# Nanobody substitutions against a MerR helix-turn-helix protein

A lysine stood out on the target, a bacterial regulatory protein with the MerR helix-turn-helix signature. It projected from a helix to meet an acid, a base and an aromatic ring on the nanobody.

Target sequence: MNISEAAKISGLTAATLRYYESEGLIPPVTRKNGGVRDYQKDDLGWIDFIKCMRSAGMSVESLIEYTTLFRNGEQSDEARKNILIRERDQLIAKQKEISETIERLNGKIKSFEGTLRDSEETLAH

Starting nanobody: QLQLVESGGGLVQAGGSMRLSCAASRNINFYEVGWHRQAPGKQRELVAKIYFEFTDYADSVKGRFTISRDNTKNTVYLQMNSLKVEDTAVYYCAAYRPAFFGLYWGQGTQVTVSS

Computed backbone of the complex, before any changes:
């Protein structure tokens, strides 16, 4: 399929798809008819993977490393696994920070509700 | 996790038609979904698969079976026409998201074609 069709199906822009290929986030896309991109089934799978991992907060640099290692074949399985483990661990650390922030906000919201109730009782007297 | 539930199997006479359904517990738009079958004493074999608009069929079912999807219902269908006794098998739905290594299977539905 052409770039416009691939963009529509993936929910991305044509510019983003060109960016993905030019930066090495996905493997090179097949060309036909004088150099026109022809997205194949595997290209759509790669686009989906990269889009999903980027939205989850994985770095562009780590994903380029992952894709580069994949192109090196089966002997890169352990190295690619280690990249995913590292990124997962970073996301777990971030999740903990977010959870702590939410807990602090909940406490502040509760204290504001308590302060409001105390003020209402004071006015009644 | 993705859960798959097959339905629509049963007993049918040779030459008849049947439609199998594979209902997914969540959105499957980016999944390659396929039907596999396992006859008694045989290995499980791919019957048909669909990924976006790309379909593929085993030679033994081309022209008789049609795979389709309804993304609004998270469901994949296998329309089976001109059924033969050799189509008798347990039919399994499988879902695979390319570039991930996860593969999910349903529990299977029995299709029995009587002569």
């Amino acid at each position: 399929m052409n770039i416009s069709e691939a963009a529509k199906i993936s929910g991305l822009t044509a510019a983003t798809l060109r960016y993905y290929e030019s930066e090495g986030l996905i493997p090179p896309v097949t060309r036909k008819n004088g150099g026109v991109r022809d997205y194949q089934k595997d290209d759509l799978g790669w686009i989906d993977f990269i889009k999903c991992m980027r939205s989850a907060g994985m770095s562009v640099e780590s994903l380029i490393e992952y894709t580069t290692l994949f192109r090196n074949g089966e002997q890169s399985d352990e190295a690619r696994k280690n990249i995913l483990i590292r990124e997962r661990d970073q996301l777990i650390a971030k999740q903990k920070e977010i959870s702590e922030t939410i807990e602090r906000l909940n406490g502040k919201i509760k204290s504001f509700e308590g302060t409001l109730r105390d003020s209402e009782e004071t006015l009644a007297h | 996790q993705l859960q798959l539930v097959e339905s629509g199997g049963g007993l049918v006479q040779a030459g008849g038609s049947m439609r199998l359904s594979c209902a997914a517990s969540r959105n499957i738009n980016f999944y390659e979904v396929g039907w596999h079958r396992q006859a008694p004493g045989k290995q499980r074999e791919l019957v048909a698969k669909i990924y976006f608009e790309f379909t593929d069929y085993a030679d033994s079912v081309k022209g008789r079976f049609t795979i389709s999807r309804d993304n609004t219902k998270n469901t994949v269908y296998l329309q089976m026409n001109s059924l033969k006794v050799e189509d008798t098998a347990v039919y399994y739905c499988a879902a695979y998201r390319p570039a991930f290594f996860g593969l999910y299977w349903g529990q299977g539905t029995q299709v029995t074609v009587s002569s």

Every structure and effect on binding reported here came from computation rather than experiment. Numbering is sequential along each chain, and "the parent" means the best design at the time.

In the starting model, that lysine, target Lys41, formed a salt bridge with binder Glu32 and lay near binder Lys49 and Tyr51. Target Asp48 paired with binder Arg97 and touched binder Phe30. The binder's Phe52 and Phe54 covered a patch of target Met1, Ile9 and Leu44, while its Ala99 and Phe100 reached another formed by target Phe49, Cys52 and Met53.

## Lys49 to Glu and Arg97 to Pro

With Lys49 to Glu in CDR2 and Arg97 to Pro in CDR3, the mutant was predicted to bind more weakly than the start. It could not be placed reliably. Removing a like charge near target Lys41 might have helped, but proline could not keep the salt bridge to target Asp48.

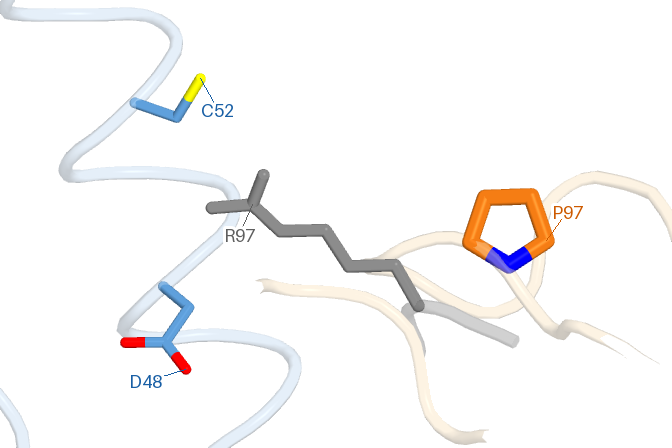
Binder Arg97 to Pro near target Asp48 and Cys52, with the old side chain gray, the new one orange and target residues blue. Only one of the repeated predictions is pictured each time, with dashes for its possible hydrogen bonds; some don't hold up in repeat predictions, and the text doesn't count them.

## Pro98 to Ile

Pro98 to Ile in CDR3 was expected to give a much stronger binder, and this mutant became the parent. Proline had made no consistent contact, whereas isoleucine lay against target Lys41 and Gly45. Binder Phe30, Phe54 and Ala99 also gained contacts with target Ile9, Lys41 and Trp46, respectively. Releasing proline's backbone constraint may have let the whole interface settle.

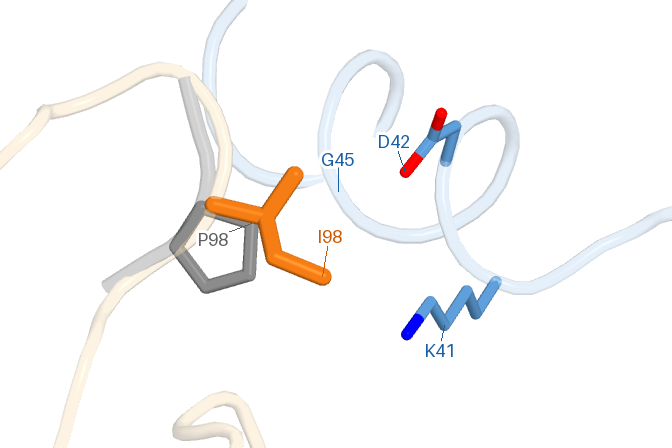
Binder Pro98 to Ile with target Lys41, Asp42 and Gly45.

## Phe100 to Tyr

The CDR3 mutant Phe100 to Tyr was predicted to bind far more weakly. The ring kept target Phe49 and Met53 but lost Asp48 and Cys52, and binder Phe101 left target Phe70. A hydroxyl is costly to bury without a partner, and probably suited this largely nonpolar patch poorly.

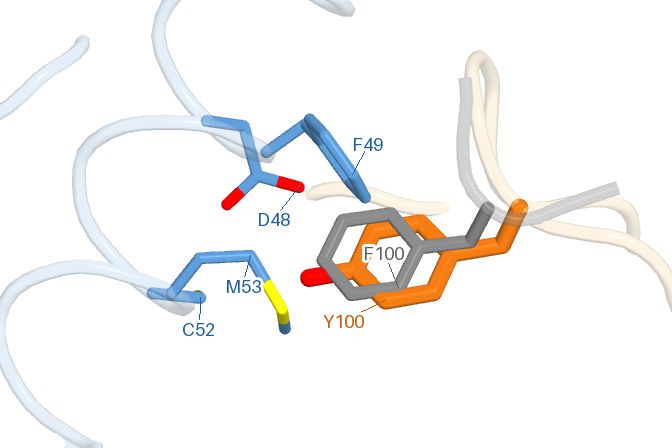
Binder Phe100 to Tyr with target Asp48, Phe49, Cys52 and Met53.

## Ala99 to Glu

A much weaker binder was expected from Ala99 to Glu in CDR3. Alanine had nestled against target Trp46 and Phe49, and the mutant had no dependable placement. Glutamate was probably too large and too polar to sit beside those rings.

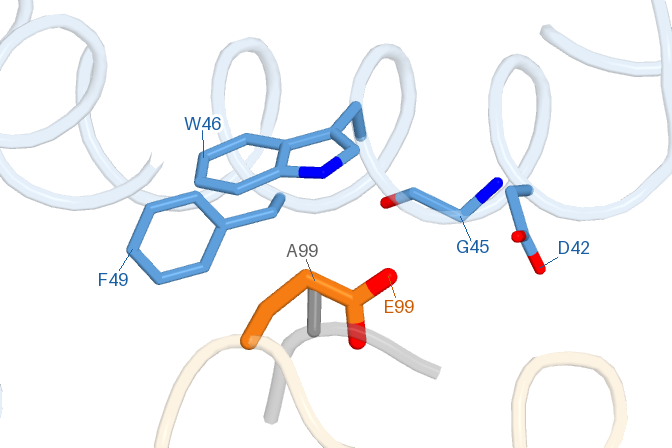
Binder Ala99 to Glu with target Asp42, Gly45, Trp46 and Phe49.

## Phe54 to Trp and Gly102 to Gln

Combining Phe54 to Trp in CDR2 with Gly102 to Gln in CDR3 gave a mutant predicted to bind more tightly, and both were kept. Tryptophan retained the parent's contacts with target Met1, Gln40 and Lys41 and added Leu44. Binder position 102 made no regular contact either way. The broader ring was a plausible cause, although neither substitution was tried alone.

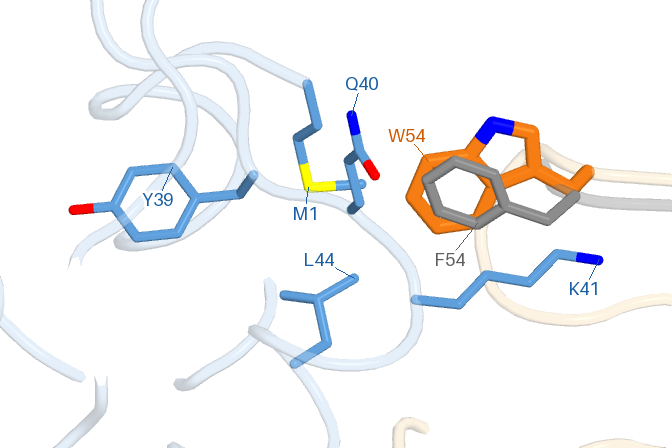
Binder Phe54 to Trp with target Met1, Gln40, Lys41 and Leu44.

## Phe52 to Met

Phe52 to Met in CDR2 left predicted binding about the same and was not adopted. Methionine still touched target Met1 and Ile9 but no longer Leu44. A flexible nonpolar chain could apparently stand in for the ring.

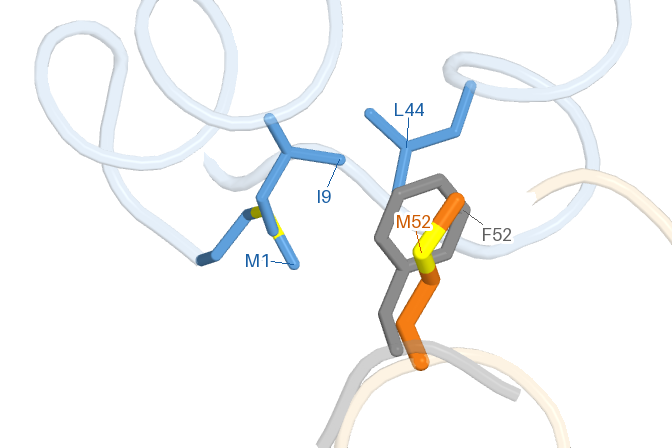
Binder Phe52 to Met with target Met1, Ile9 and Leu44.

## Phe30 to Arg and Tyr51 to Gln

The mutant carrying Phe30 to Arg in CDR1 and Tyr51 to Gln in CDR2 was expected to be a far weaker binder. In the parent, the phenylalanine had met target Ser10 and Asp48, and the tyrosine target Lys41. No trustworthy complex emerged, perhaps because flexible polar chains could not replace those flat surfaces.

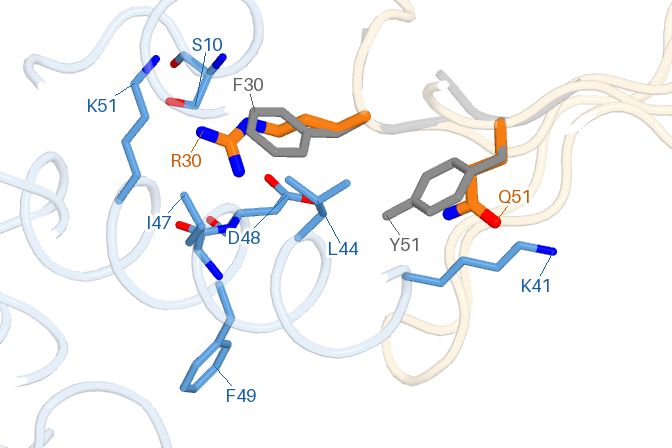
Binder Phe30 to Arg and Tyr51 to Gln, laid onto the parent's pose near target Ser10, Lys41, Leu44 and Asp48.

## Trp54 to Glu and Arg97 to His

With Trp54 to Glu in CDR2 and Arg97 to His in CDR3, the nanobody was predicted to bind more weakly. Glutamate formed a salt bridge with target Lys41 but gave up target Met1, Gln40 and Leu44. Histidine traded the salt bridge to target Asp48 for a hydrogen bond, touched target Phe49 and Gly45, and hydrogen-bonded to the latter's backbone.

The binder shifted, gaining hydrogen bonds to target Asp42 and Tyr66 while its Phe30 and Phe52 lost target Ser10 and Ile9, respectively. The new polar contacts apparently did not repay the losses.

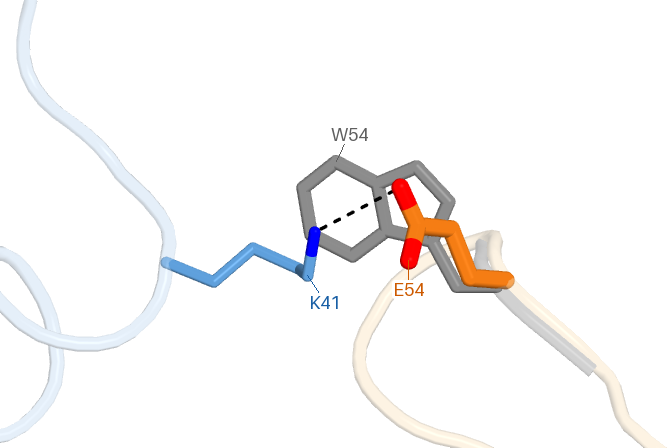
Binder Trp54 to Glu beside target Lys41, with the parent laid onto the new pose.

## Phe30 to Lys and Tyr51 to Pro

Phe30 to Lys in CDR1 with Tyr51 to Pro in CDR2 was expected to make a much weaker binder. The rings that had met target Ser10, Asp48 and Lys41 were gone, and the mutant's position was uncertain. Proline may also have distorted the CDR2 backbone.

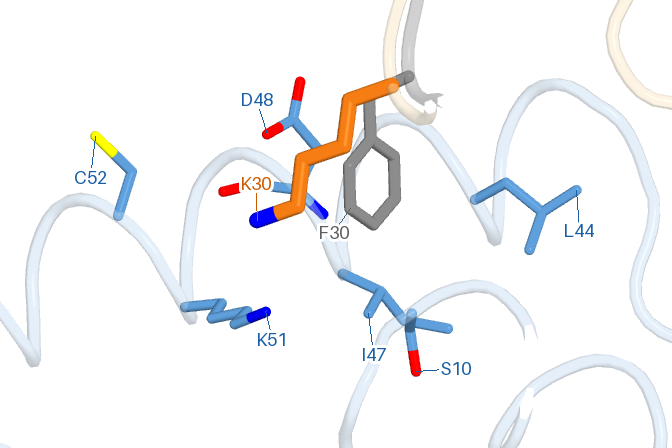
Binder Phe30 to Lys, laid onto the parent's pose near target Ser10, Leu44 and Asp48.

## Arg97 to Met

On its own, Arg97 to Met in CDR3 gave a mutant predicted to bind far more weakly. No clear binding arrangement was found. Methionine offers much of arginine's length without its charge, which suggested that the salt bridge to target Asp48 mattered.

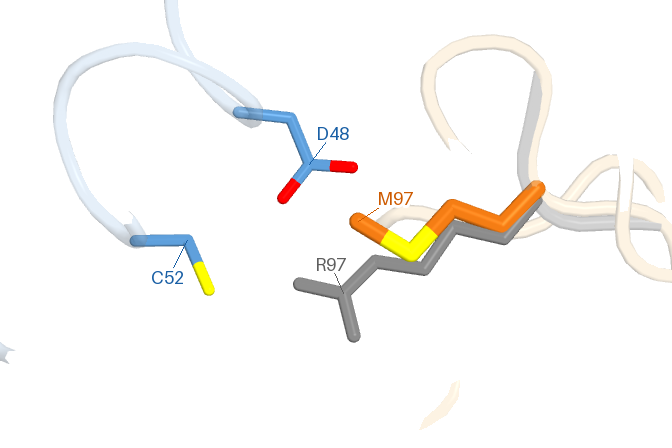
Binder Arg97 to Met, laid onto the parent's pose near target Asp48 and Cys52.

## Trp54 to Phe and Phe100 to Asp

A weaker binder was expected when Trp54 to Phe in CDR2 accompanied Phe100 to Asp in CDR3. The smaller ring kept target Met1 and Lys41 but lost Gln40 and Leu44, and aspartate abandoned target Phe49, Cys52 and Met53. Binder Ile98 and Phe101 picked up target Phe49, and binder Ala99 reached target Cys52, possibly cushioning the loss.

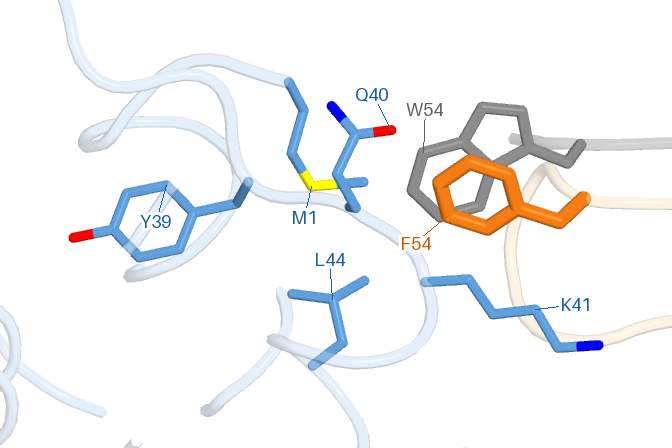
Binder Trp54 to Phe with target Met1, Gln40, Lys41 and Leu44.

## Tyr51 to Gln and Ala99 to Val

The mutant with Tyr51 to Gln in CDR2 and Ala99 to Val in CDR3 was predicted to bind much more weakly. Glutamine still touched target Lys41, while valine kept target Phe49 but lost Asp48. Binder Phe100 came away from target Phe49 and Met53. Branched valine may have displaced its neighbor, though either substitution could have been responsible.

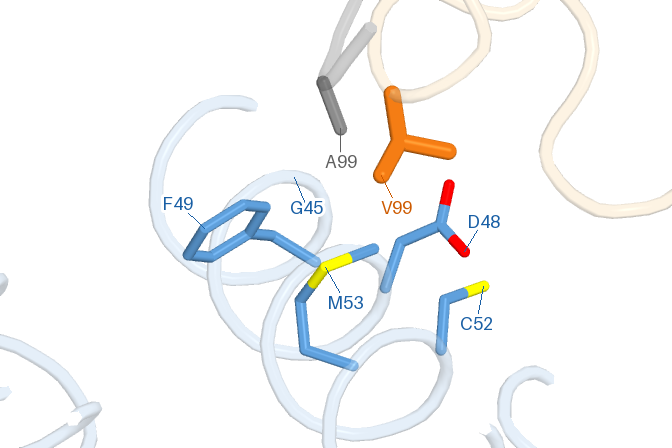
Binder Ala99 to Val with target Asp48, Phe49, Cys52 and Met53.

## Phe52 to Thr and Arg97 to Gly

Together, Phe52 to Thr in CDR2 and Arg97 to Gly in CDR3 were expected to yield a far weaker binder. The complex could not be modelled with confidence. Glycine could not pair with target Asp48, and threonine probably offered too little surface to cover target Met1, Ile9 and Leu44.

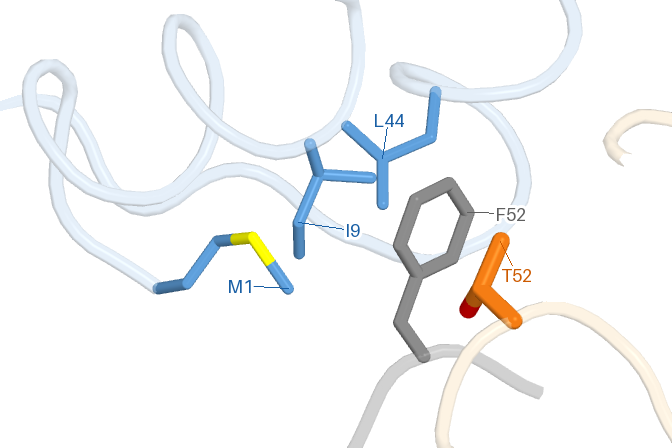
Binder Phe52 to Thr with target Met1, Ile9 and Leu44.

## Trp54 to Asp and Ala99 to Tyr

After Trp54 to Asp in CDR2 and Ala99 to Tyr in CDR3, the nanobody was predicted to bind far more weakly. Its placement was unresolved. The ring spanning target Met1, Gln40, Lys41 and Leu44 was gone, and tyrosine may have overfilled alanine's space beside target Asp48 and Phe49.

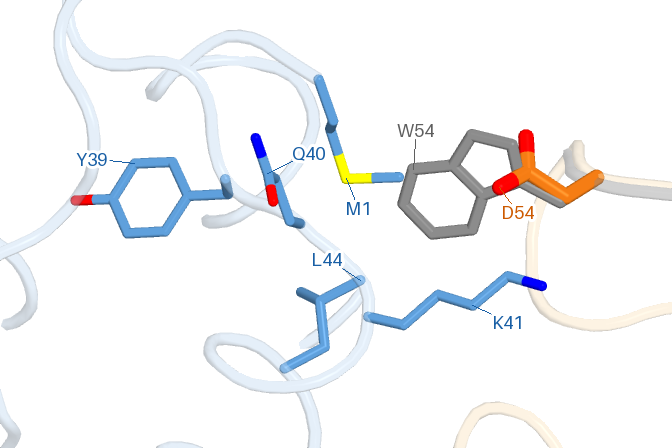
Binder Trp54 to Asp, laid onto the parent's pose near target Met1, Gln40, Lys41 and Leu44.

## Ile28 to Leu and Phe101 to Gly

Ile28 to Leu in CDR1 with Phe101 to Gly in CDR3 was expected to give a stronger binder, and both passed into the parent. Neither position touched the target consistently before or after, so the contacts did not explain the gain.

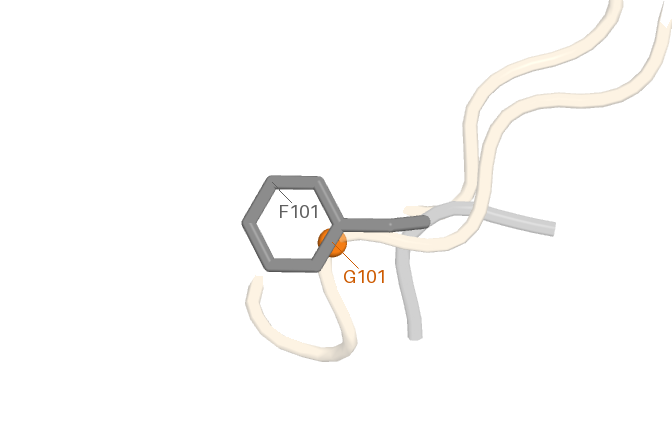
Binder Phe101 to Gly, with no target residue close enough to be drawn.

## Tyr51 to Gln

The single CDR2 mutant Tyr51 to Gln was predicted to bind much more weakly. Tyrosine had rested against target Lys41 and Leu44, and without it no convincing complex appeared. Its ring probably covered the leucine and the lysine's hydrocarbon stem in a way that an amide could not.

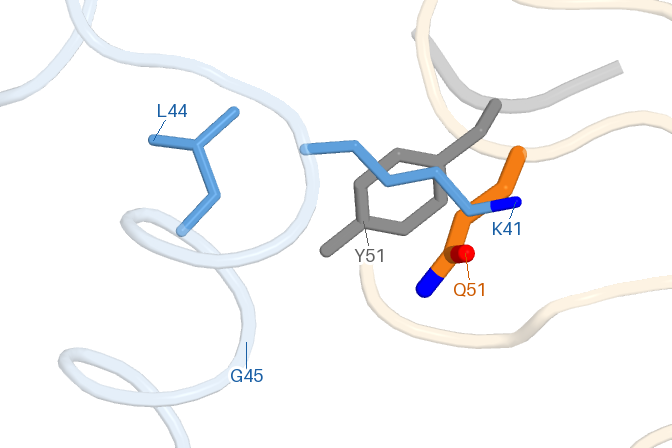
Binder Tyr51 to Gln with target Lys41, Leu44 and Gly45.

## Tyr51 to Arg and Phe100 to Arg

Tyr51 to Arg in CDR2 plus Phe100 to Arg in CDR3 was expected to produce a far weaker binder. The mutant could not be positioned reliably. In the parent's arrangement, one new positive charge would have faced target Lys41 and the other the nonpolar patch around target Phe49 and Met53, both likely mismatches.

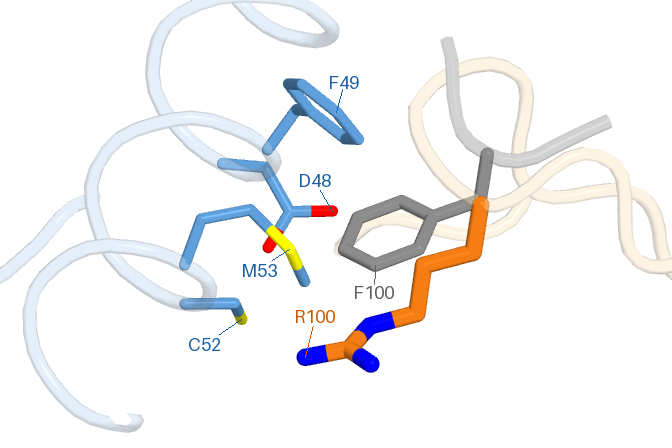
Binder Phe100 to Arg, laid onto the parent's pose near target Asp48, Phe49, Cys52 and Met53.

## Ile98 to Ser

Ile98 to Ser in CDR3 left predicted binding essentially unchanged, and isoleucine stayed. Serine lost target Lys41 and only grazed Gly45, while binder Phe100 lost target Asp48 and Phe49. In exchange, binder Asn29 hydrogen-bonded to the backbone of target Ile9, and binder Ala99 reached target Asp48. The earlier gain here may therefore have owed more to removing proline than to adding isoleucine.

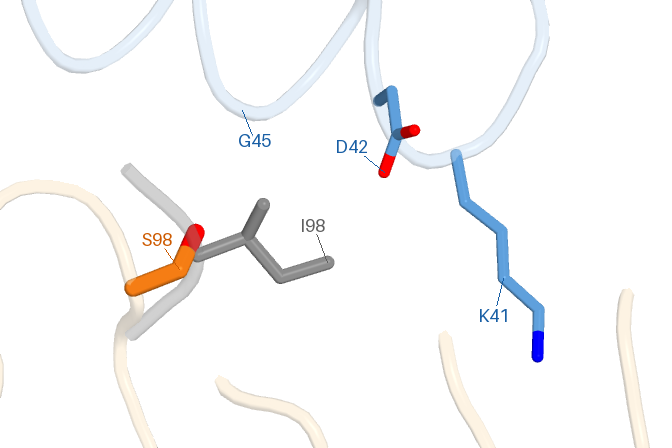
Binder Ile98 to Ser with target Lys41, Asp42 and Gly45.

## Phe30 to Tyr

With Phe30 to Tyr in CDR1, the mutant was predicted to bind more weakly. Phenylalanine had touched target Ile9, Ser10, Leu44 and Asp48, of which tyrosine kept only Asp48. Binder Tyr51 gained a hydrogen bond to the backbone of target Gly45, and binder Ala99 reached target Trp46, apparently without compensating. The hydroxyl may have drawn the ring off the nonpolar surface.

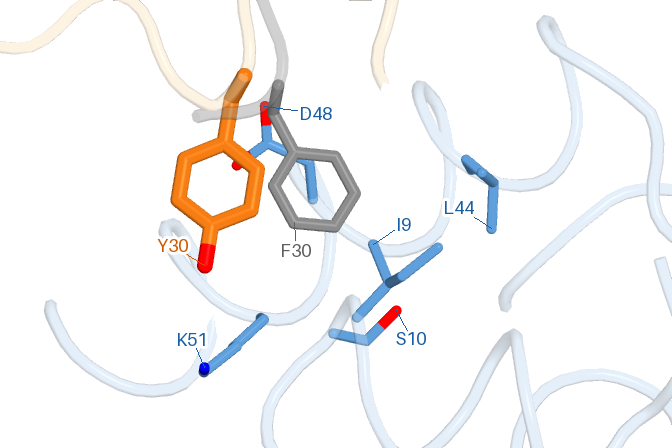
Binder Phe30 to Tyr with target Ile9, Ser10, Leu44 and Asp48.

## The final design

The best design carried Ile28 to Leu, Phe54 to Trp, Pro98 to Ile, Phe101 to Gly and Gly102 to Gln. It was predicted to bind far more tightly than the start, with moderate confidence in the modelled interface.

Final sequence: QLQLVESGGGLVQAGGSMRLSCAASRNLNFYEVGWHRQAPGKQRELVAKIYFEWTDYADSVKGRFTISRDNTKNTVYLQMNSLKVEDTAVYYCAAYRIAFGQLYWGQGTQVTVSS

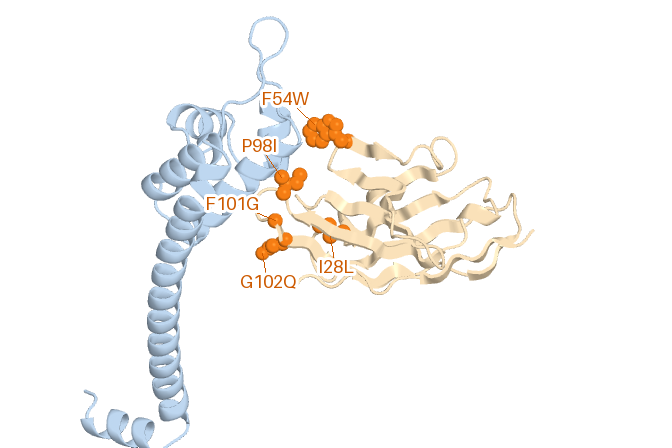
The final complex, with the target pale blue, the binder pale orange and side chains that differ from the start as orange spheres.

## What this target wants from a binder

The predictions favored aromatic cover along the target helix bearing Lys41 and Asp48, together with a positive partner for that aspartate. Single substitutions supported keeping binder Arg97 for the salt bridge, Tyr51 against target Lys41 and Leu44, Phe30 beside target Ile9 and Leu44, and Phe100 over target Phe49, Cys52 and Met53. Binder Glu32 paired with target Lys41 but was never varied.

Elsewhere on the binder, the models preferred a small alanine at 99 and a broad tryptophan at 54, although the evidence for the latter came only from paired substitutions. Position 52 accepted nonpolar phenylalanine or methionine, and position 98 accepted isoleucine or serine.

The predictions argued against proline at binder position 98, hydroxyls on the rings at 30 and 100, a charged or bulky residue at 99, and loss of the charge at 97. Mutants that traded an interface ring for a polar side chain were consistently expected to be weaker binders, even when a new salt bridge formed.